# Shaping a minibinder against a MoaD/ThiS family protein

Our target is a MoaD/ThiS family protein from Thermodesulfobacteriota. The site spans an exposed strand, its neighbouring loops and a helix near the end of the chain.

Here is the target: MNPDPNTTIRMFGVLYTLRRQSGLPPTARVFIPPEGRHCLDIAREVRLPVDKIEGVFINHTAYPPDRIIMPGDRVAFIPTGVPGSDWLSYSLRKNQESRH

And here is our starting minibinder, 84 residues long: DRPWRARAVVELPIERRLPGVSADVTVRQTSRTRLRVTADLKINGRVVAARTVDVPRPLAGVGTVRIEIEFDGETYDVFVELRR

Modelled complex:
């Protein structure tokens, strides 16, 4: 028996394009236990190409793809190489550098 | 202290931008660690909807915020670049 999904994952850019080719919506429903799940484990569960993910929006803010997702988080994966998102890649890199 | 500056791009979830659709964004720092970001969705120069979110202050003086705004049965993604 699989637990009921409690979290919605959104895809955009090339990640949604790939899903649309299989007739799937821009969202997926997953179960996140109280201790959370690593965002890339979630990406693998929903069959996203992890090499095309450069970050994740969690509750409106972009982070590197090294975050644990908690139940109730608003989540959207950030694709690599999207032409309209060059500042997105820049800000992710700069914030990752500042964490040191 | 330098003020936060913002610019925005508006898209539909299928990577589509529409002519005449934009957003004005205002940013206010509400604490040492938090910003309040308001996006005014505009269609043909007219504000039709707005949303305010509270977000962590970006550590490196640059960050990106995504604000979803519902209007007339559509979801608009406002992608906001924040710079200090």
């Amino acid at each position: 028996m699989n637990p009921d999904p409690n979290t919605t994952i959104r895809m955009f850019g090339v990640l949604y394009t790939l899903r649309r080719q299989s007739g799937l919506p821009p969202t997926a429903r997953v179960f996140i236990p109280p201790e959370g799940r690593h965002c890339l484990d979630i990406a693998r569960e929903v069959r996203l190409p992890v090499d095309k993910i450069e970050g994740v929006f969690i509750n409106h803010t972009a982070y590197p793809p090294d975050r644990i997702i908690m139940p109730g988080d608003r989540v959207a994966f950030i694709p690599t190489g999207v032409p309209g998102s060059d500042w997105l890649s820049y800000s992710l890199r700069k914030n990752q550098e500042s964490r040191h | 202290d330098r003020p936060w500056r913002a610019r925005a791009v508006v898209e539909l979830p299928i990577e589509r931008r529409l002519p005449g659709v934009s957003a004005d964004v205002t940013v206010r720092q509400t604490s040492r660690t938090r910003l309040r970001v308001t996006a005014d969705l505009k269609i043909n120069g007219r504000v039709v909807a707005a949303r305010t979110v509270d977000v962590p202050r970006p550590l490196a003086g640059v960050g990106t915020v995504r604000i979803e705004i519902e209007f007339d049965g559509e979801t608009y993604d406002v992608f906001v670049e924040l710079r200090r």

Every structure and outcome here is a computational prediction, and nothing comes from an assay. Each variant is built on, and compared with, the best design so far, which I call the template.

## 1. Positions 15, 68 and 77

We begin with E to H at position 15, E to Y at 68 and D to W at 77. Binder E15 touches target G13, E68 forms salt bridges with target R10 and R74, and D77 pairs with R10.

If tested, this variant is predicted to come out far behind the template. It has no reliable pose. Losing the salt bridges may matter, but the mutations can't be separated.

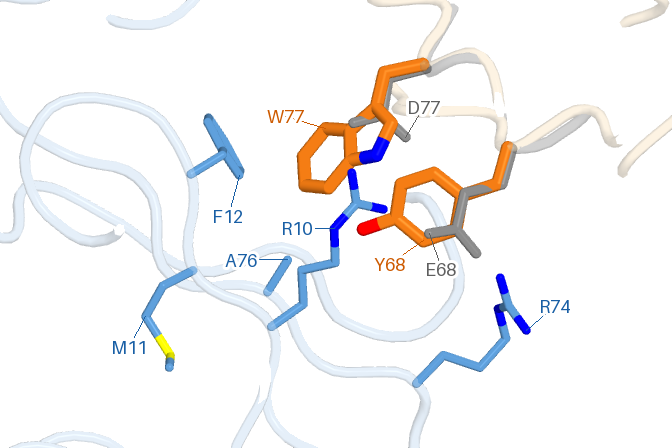
E to Y at 68 and D to W at 77, overlaid on the template's pose near target R10 and R74, with old side chains gray, new ones orange and target residues blue. Here and below, any dashes link polar atoms that lie close in one sampled model; some don't hold up in repeat predictions, and the text doesn't count them.

## 2. Position 64

Take T to M at position 64, on the binder's fifth strand. The threonine rests against target F57, W87 and L88, hydrogen-bonds to S91 and pairs backbones with A62.

Here's my read: probably a large gain in predicted affinity, so this becomes the template. Methionine keeps target F57, L88 and A62, trading S91 and W87 for G84, while binder V62, G63 and R83 pick up W87. A longer nonpolar chain seems to fill this spot better.

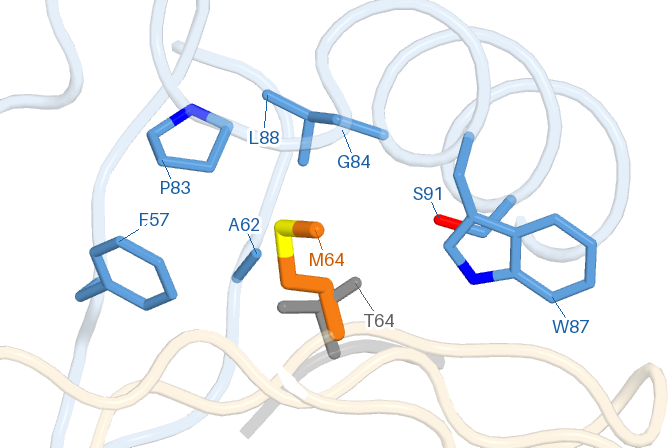
T to M at 64, among target F57, G84, W87 and L88.

## 3. Position 82

On the sixth strand, we change L to V at position 82, where leucine only grazes target W87.

With valine present, modelled binding appears greatly diminished. Valine makes no lasting contact, and binder P13 and A60 lose backbone hydrogen bonds. The effect may be indirect, through the strand's shape.

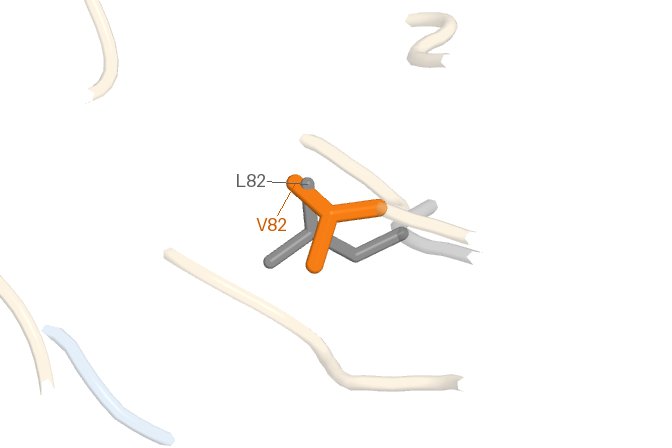
L to V at 82, with no target residue near enough to draw.

## 4. Position 62

Consider V to R at position 62. This valine nestles against target helix residues W87, Y90, S91 and K94, its backbone bonding to N95.

Now, when it comes to arginine, predicted binding gets much worse, with no trustworthy pose. I suspect a long, charged chain fits poorly beside target K94.

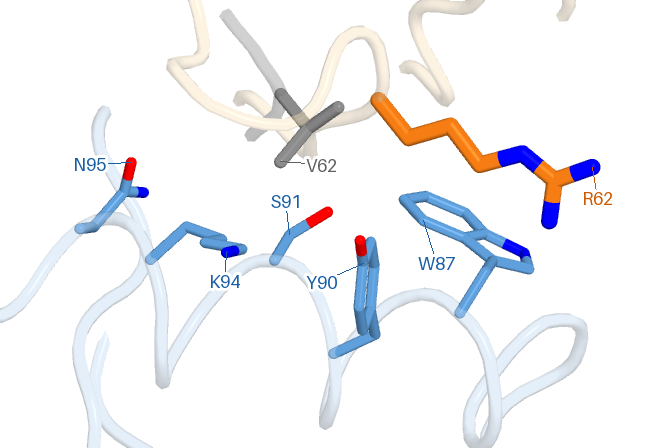
V to R at 62, beside target W87, Y90 and K94.

## 5. Positions 9, 14 and 60

We combine V to M at position 9, I to L at 14 and A to N at 60. The originals touch target P83, Y16, and K94 with N95, respectively.

This combination is expected to finish well behind the template. Without a dependable pose, contacts can't tell us why.

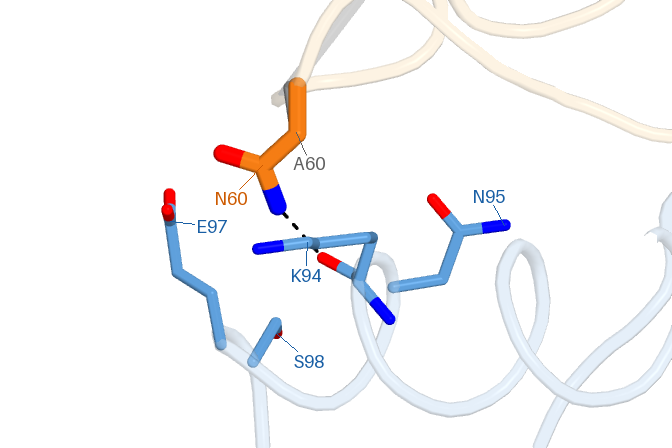
A to N at 60, near target K94 and N95.

## 6. Positions 13, 58 and 62

Here we have P to I at position 13, P to Y at 58 and V to L at 62. Binder P13 meets target G13 and Y16, P58 brushes target N95, and V62 sits against the helix.

My read is a probable steep loss in computed affinity. The pose is uncertain. Crowding at 62 is possible, though nothing isolates it.

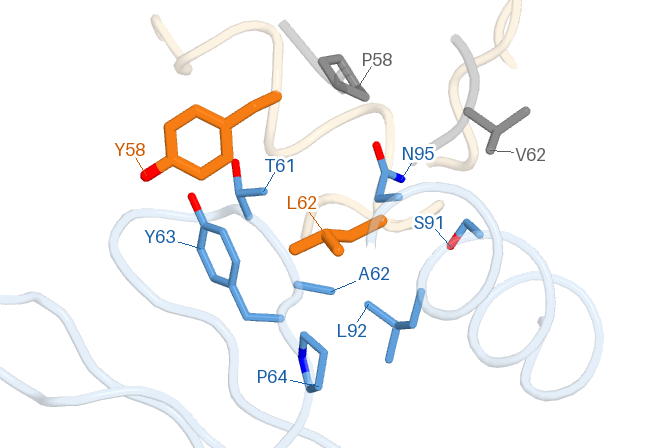
V to L at 62 and P to Y at 58, overlaid on the template's pose near target Y63, S91 and N95.

## 7. Position 81

Next is E to M at position 81, where glutamate lies against target W87.

In the presence of methionine, predicted binding appears enhanced, and we carry it forward. The W87 contact remains, and binder F79 gains target V82. An uncharged chain is presumably a better neighbour for tryptophan's ring.

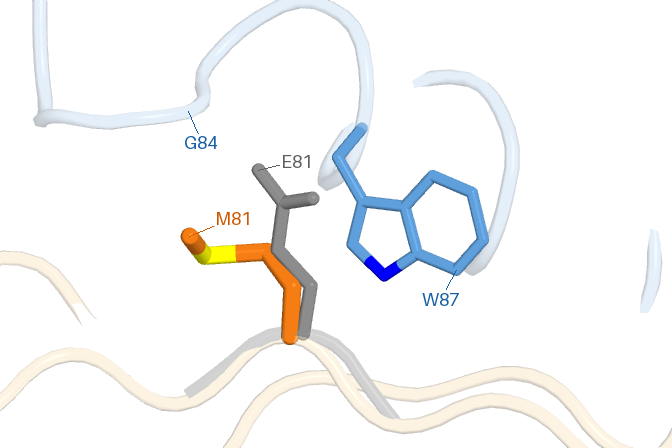
E to M at 81, beside target G84 and W87.

## 8. Position 15

We try E to M at position 15. This loop glutamate touches target G13 and hydrogen-bonds to the backbone of target V14.

As for this mutation, modelled binding stays about where it was, and the template stands. Methionine reaches target F12, G13, G81 and V82, perhaps just offsetting the lost hydrogen bond.

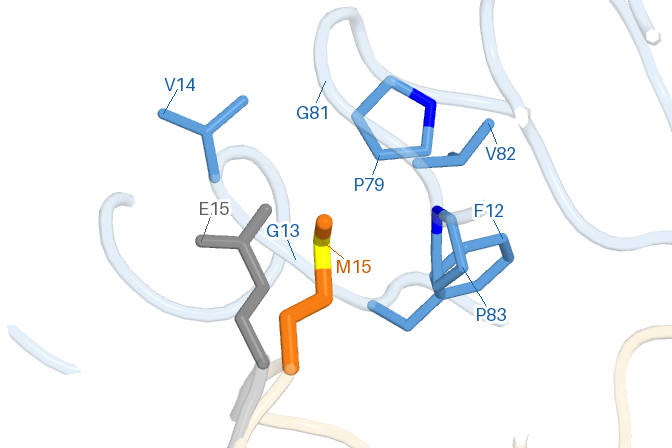
E to M at 15, near target F12, G13 and V82.

## 9. Position 79

Look at F to I at position 79. The ring lies among target F12, F57, V82 and P83.

If tested, isoleucine is predicted to fall behind the template. It retains only F57, suggesting it is too small to span this hydrophobic patch.

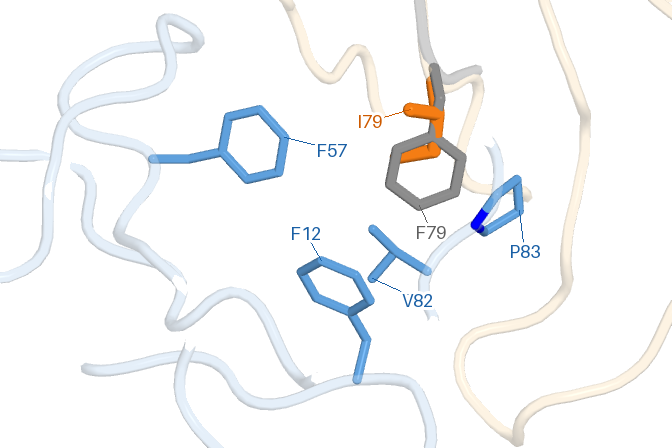
F to I at 79, among target F12, F57, V82 and P83.

## 10. Positions 11, 60 and 68

This variant has E to R at position 11, A to G at 60 and E to Q at 68. On the target, these positions meet P83, K94 with N95, and R74, respectively.

I read the prediction as a likely large drop in affinity. No convincing pose emerges. A looser loop or a lost salt bridge could each contribute.

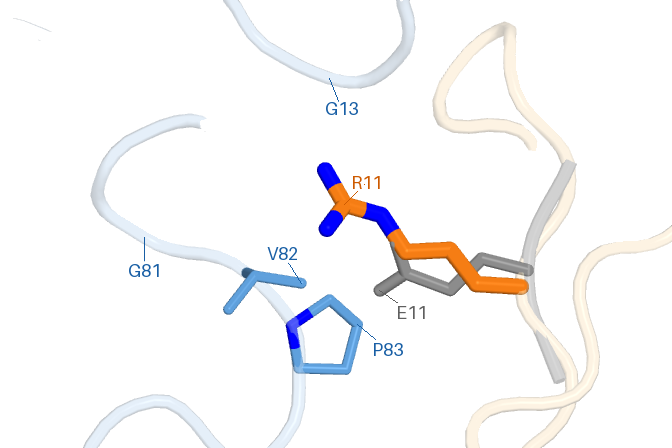
E to R at 11, overlaid on the template's pose near target V82 and P83.

## 11. Position 66

We turn to R to L at position 66. Arginine leans on target F12 and F57, and its backbone bonds to target H60.

With leucine there, computed binding appears stronger, and we update the template. Leucine keeps F57 and H60, and binder D77 regains its salt bridge to target R10. Removing a positive charge near R10 plausibly helps that pairing.

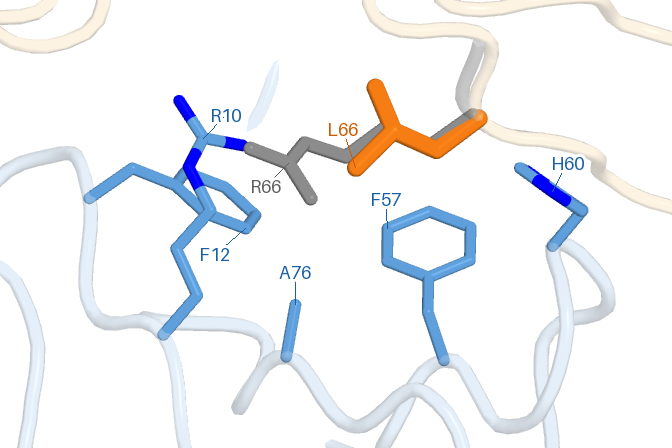
R to L at 66, near target R10, F57 and H60.

## 12. Positions 13, 14 and 15

In one loop, we change P to I at position 13, I to D at 14 and E to G at 15. Together, the old residues contact target G13 and Y16.

When it comes to this loop, predicted binding gets better, and all three mutations join the template. Binder I13 keeps the G13 backbone bond and Y16, adding target R10, F12 and P26. Binder D14 stays on Y16, while G15 has no lasting contact. The broader packing may explain the gain, but no mutation earns sole credit.

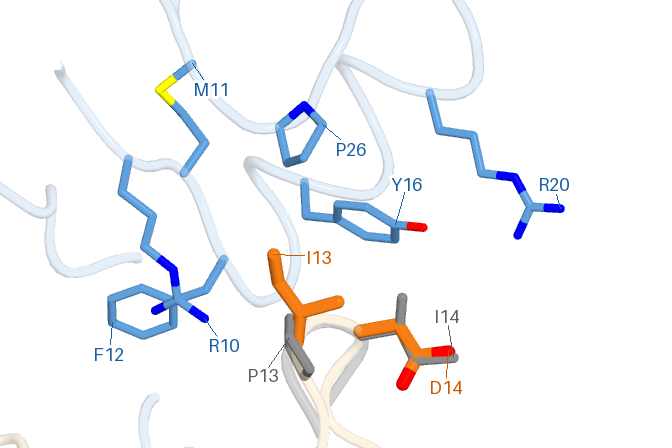
P to I at 13 and I to D at 14, near target F12, Y16 and P26.

## 13. Position 77

Now take D to E at position 77, where aspartate pairs with target R10.

Put to the test, glutamate is expected to trail the template. It lies on target F12 instead, and binder I13 also loses R10. The charge is unchanged, so the extra length probably misplaces it.

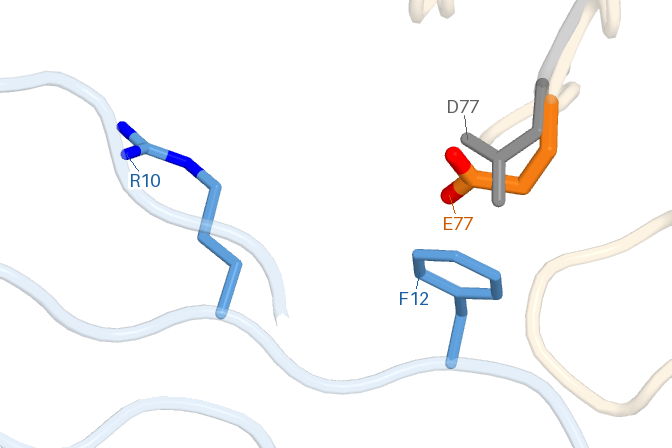
D to E at 77, beside target R10 and F12.

## 14. Positions 60, 62 and 81

We make A to H at position 60, V to Y at 62 and M to F at 81. The originals all touch the target helix, between W87 and N95.

My reading here: probably a loss in modelled affinity. Histidine just skims target N95, tyrosine keeps only W87, and phenylalanine shifts to P83 and G84. Together, these rings may be too bulky for the helix surface.

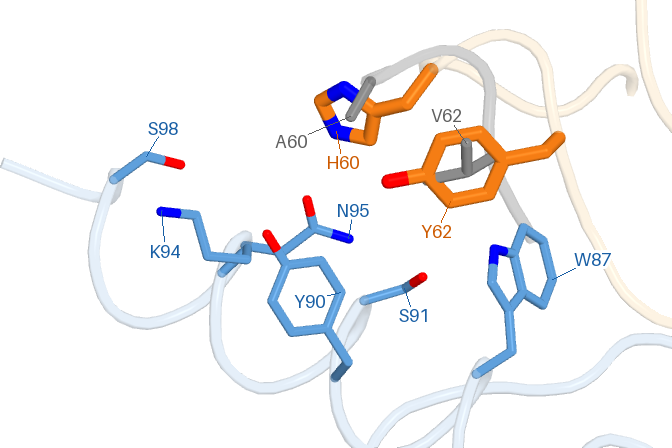
V to Y at 62 and A to H at 60, along target W87, K94 and N95.

## 15. Positions 60, 81 and 82

Here are A to K at position 60, M to G at 81 and L to Y at 82. Alanine contacts target K94 and N95, methionine rests on W87, and leucine grazes it.

With these in place, predicted binding appears diminished. Lysine retains only K94, and the other two scarcely reach W87. Binder L59 and G63 lose backbone hydrogen bonds, suggesting a looser hold on the helix.

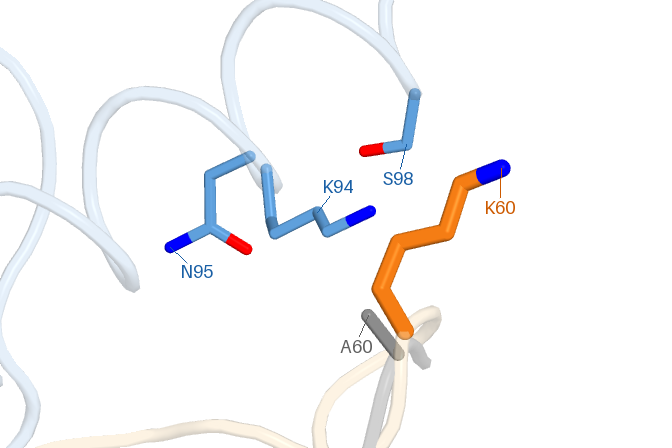
A to K at 60, near target K94, N95 and S98.

## 16. Positions 17, 68 and 79

Consider R to W at position 17, E to D at 68 and F to M at 79. Arginine brushes target P83, glutamate bridges R10 and R74, and phenylalanine covers the hydrophobic patch.

For this set, computed binding gets far worse. Tryptophan settles on target P83, but aspartate keeps only R74 and methionine only P83. Those losses likely outweigh the added packing.

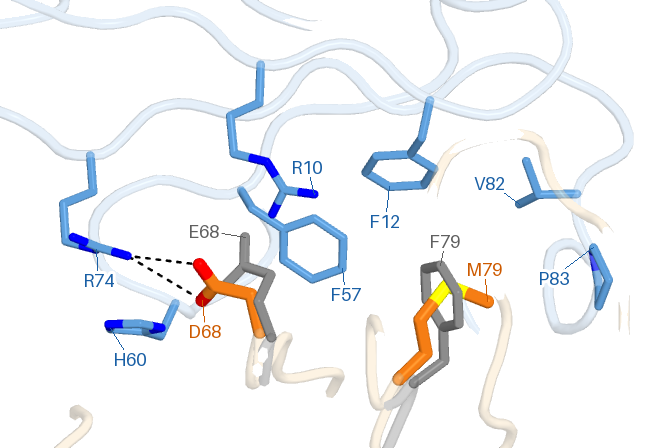
F to M at 79 and E to D at 68, near target R10, F57, R74 and P83.

## 17. Positions 11, 13 and 14

We change E to L at position 11, I to P at 13 and D to G at 14. Glutamate touches target P83, isoleucine the region around F12 and G13, and aspartate Y16.

If tested, this variant is predicted to land behind the template. Leucine keeps target P83, proline holds only Y16, and glycine makes glancing contacts. The loop's reduced footprint is a plausible cause.

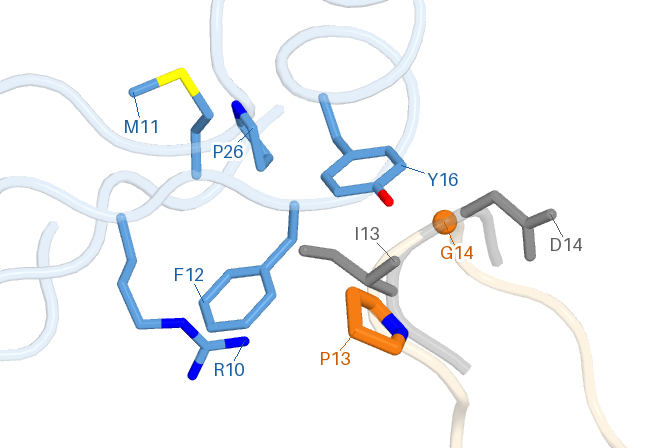
I to P at 13 and D to G at 14, near target F12, Y16 and P26.

## 18. Position 66

Take L to M at position 66, where leucine touches target F57 and bonds through its backbone to H60.

Here's my read: probably no real difference in predicted affinity, so leucine stays. Methionine makes the same contacts, suggesting either nonpolar chain serves.

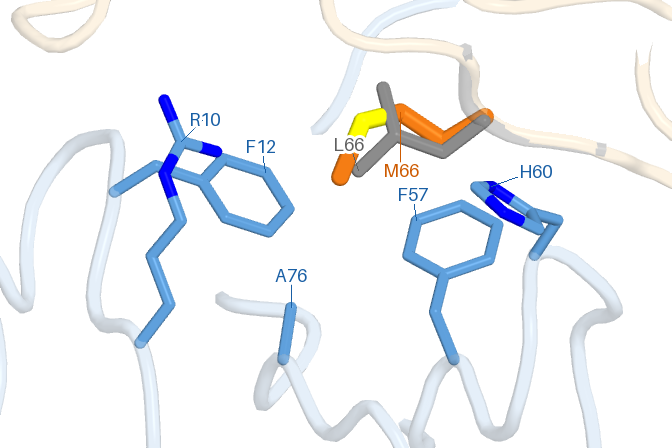
L to M at 66, beside target F57 and H60.

## What this target wants

The best design, predicted to bind far better than the start, carries the mutations of variants 2, 7, 11 and 12: DRPWRARAVVELIDGRRLPGVSADVTVRQTSRTRLRVTADLKINGRVVAARTVDVPRPLAGVGMVLIEIEFDGETYDVFVMLRR

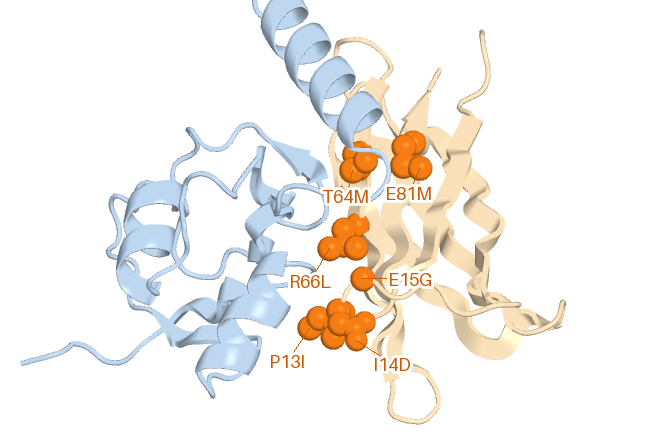
The final complex, with the target pale blue, the binder pale orange and side chains differing from the start as orange spheres.

The predictions favor a binder strand that pairs backbones with target H60 and A62, with methionine at 64 and leucine or methionine at 66. Alongside it, they favor phenylalanine at 79 across the hydrophobic patch, and methionine at 81 against target W87. Binder E68 and D77 supply negative charge for target R74 and R10. Isoleucine at 13 and alanine at 60 look useful, though their evidence, like that for 68, comes only from combined mutations.

What the predictions discourage is arginine at 66, a longer acid at 77, and valine for leucine at 82, however peripheral it looks. At 62, they favor keeping compact valine against the target helix, rather than anything long and charged.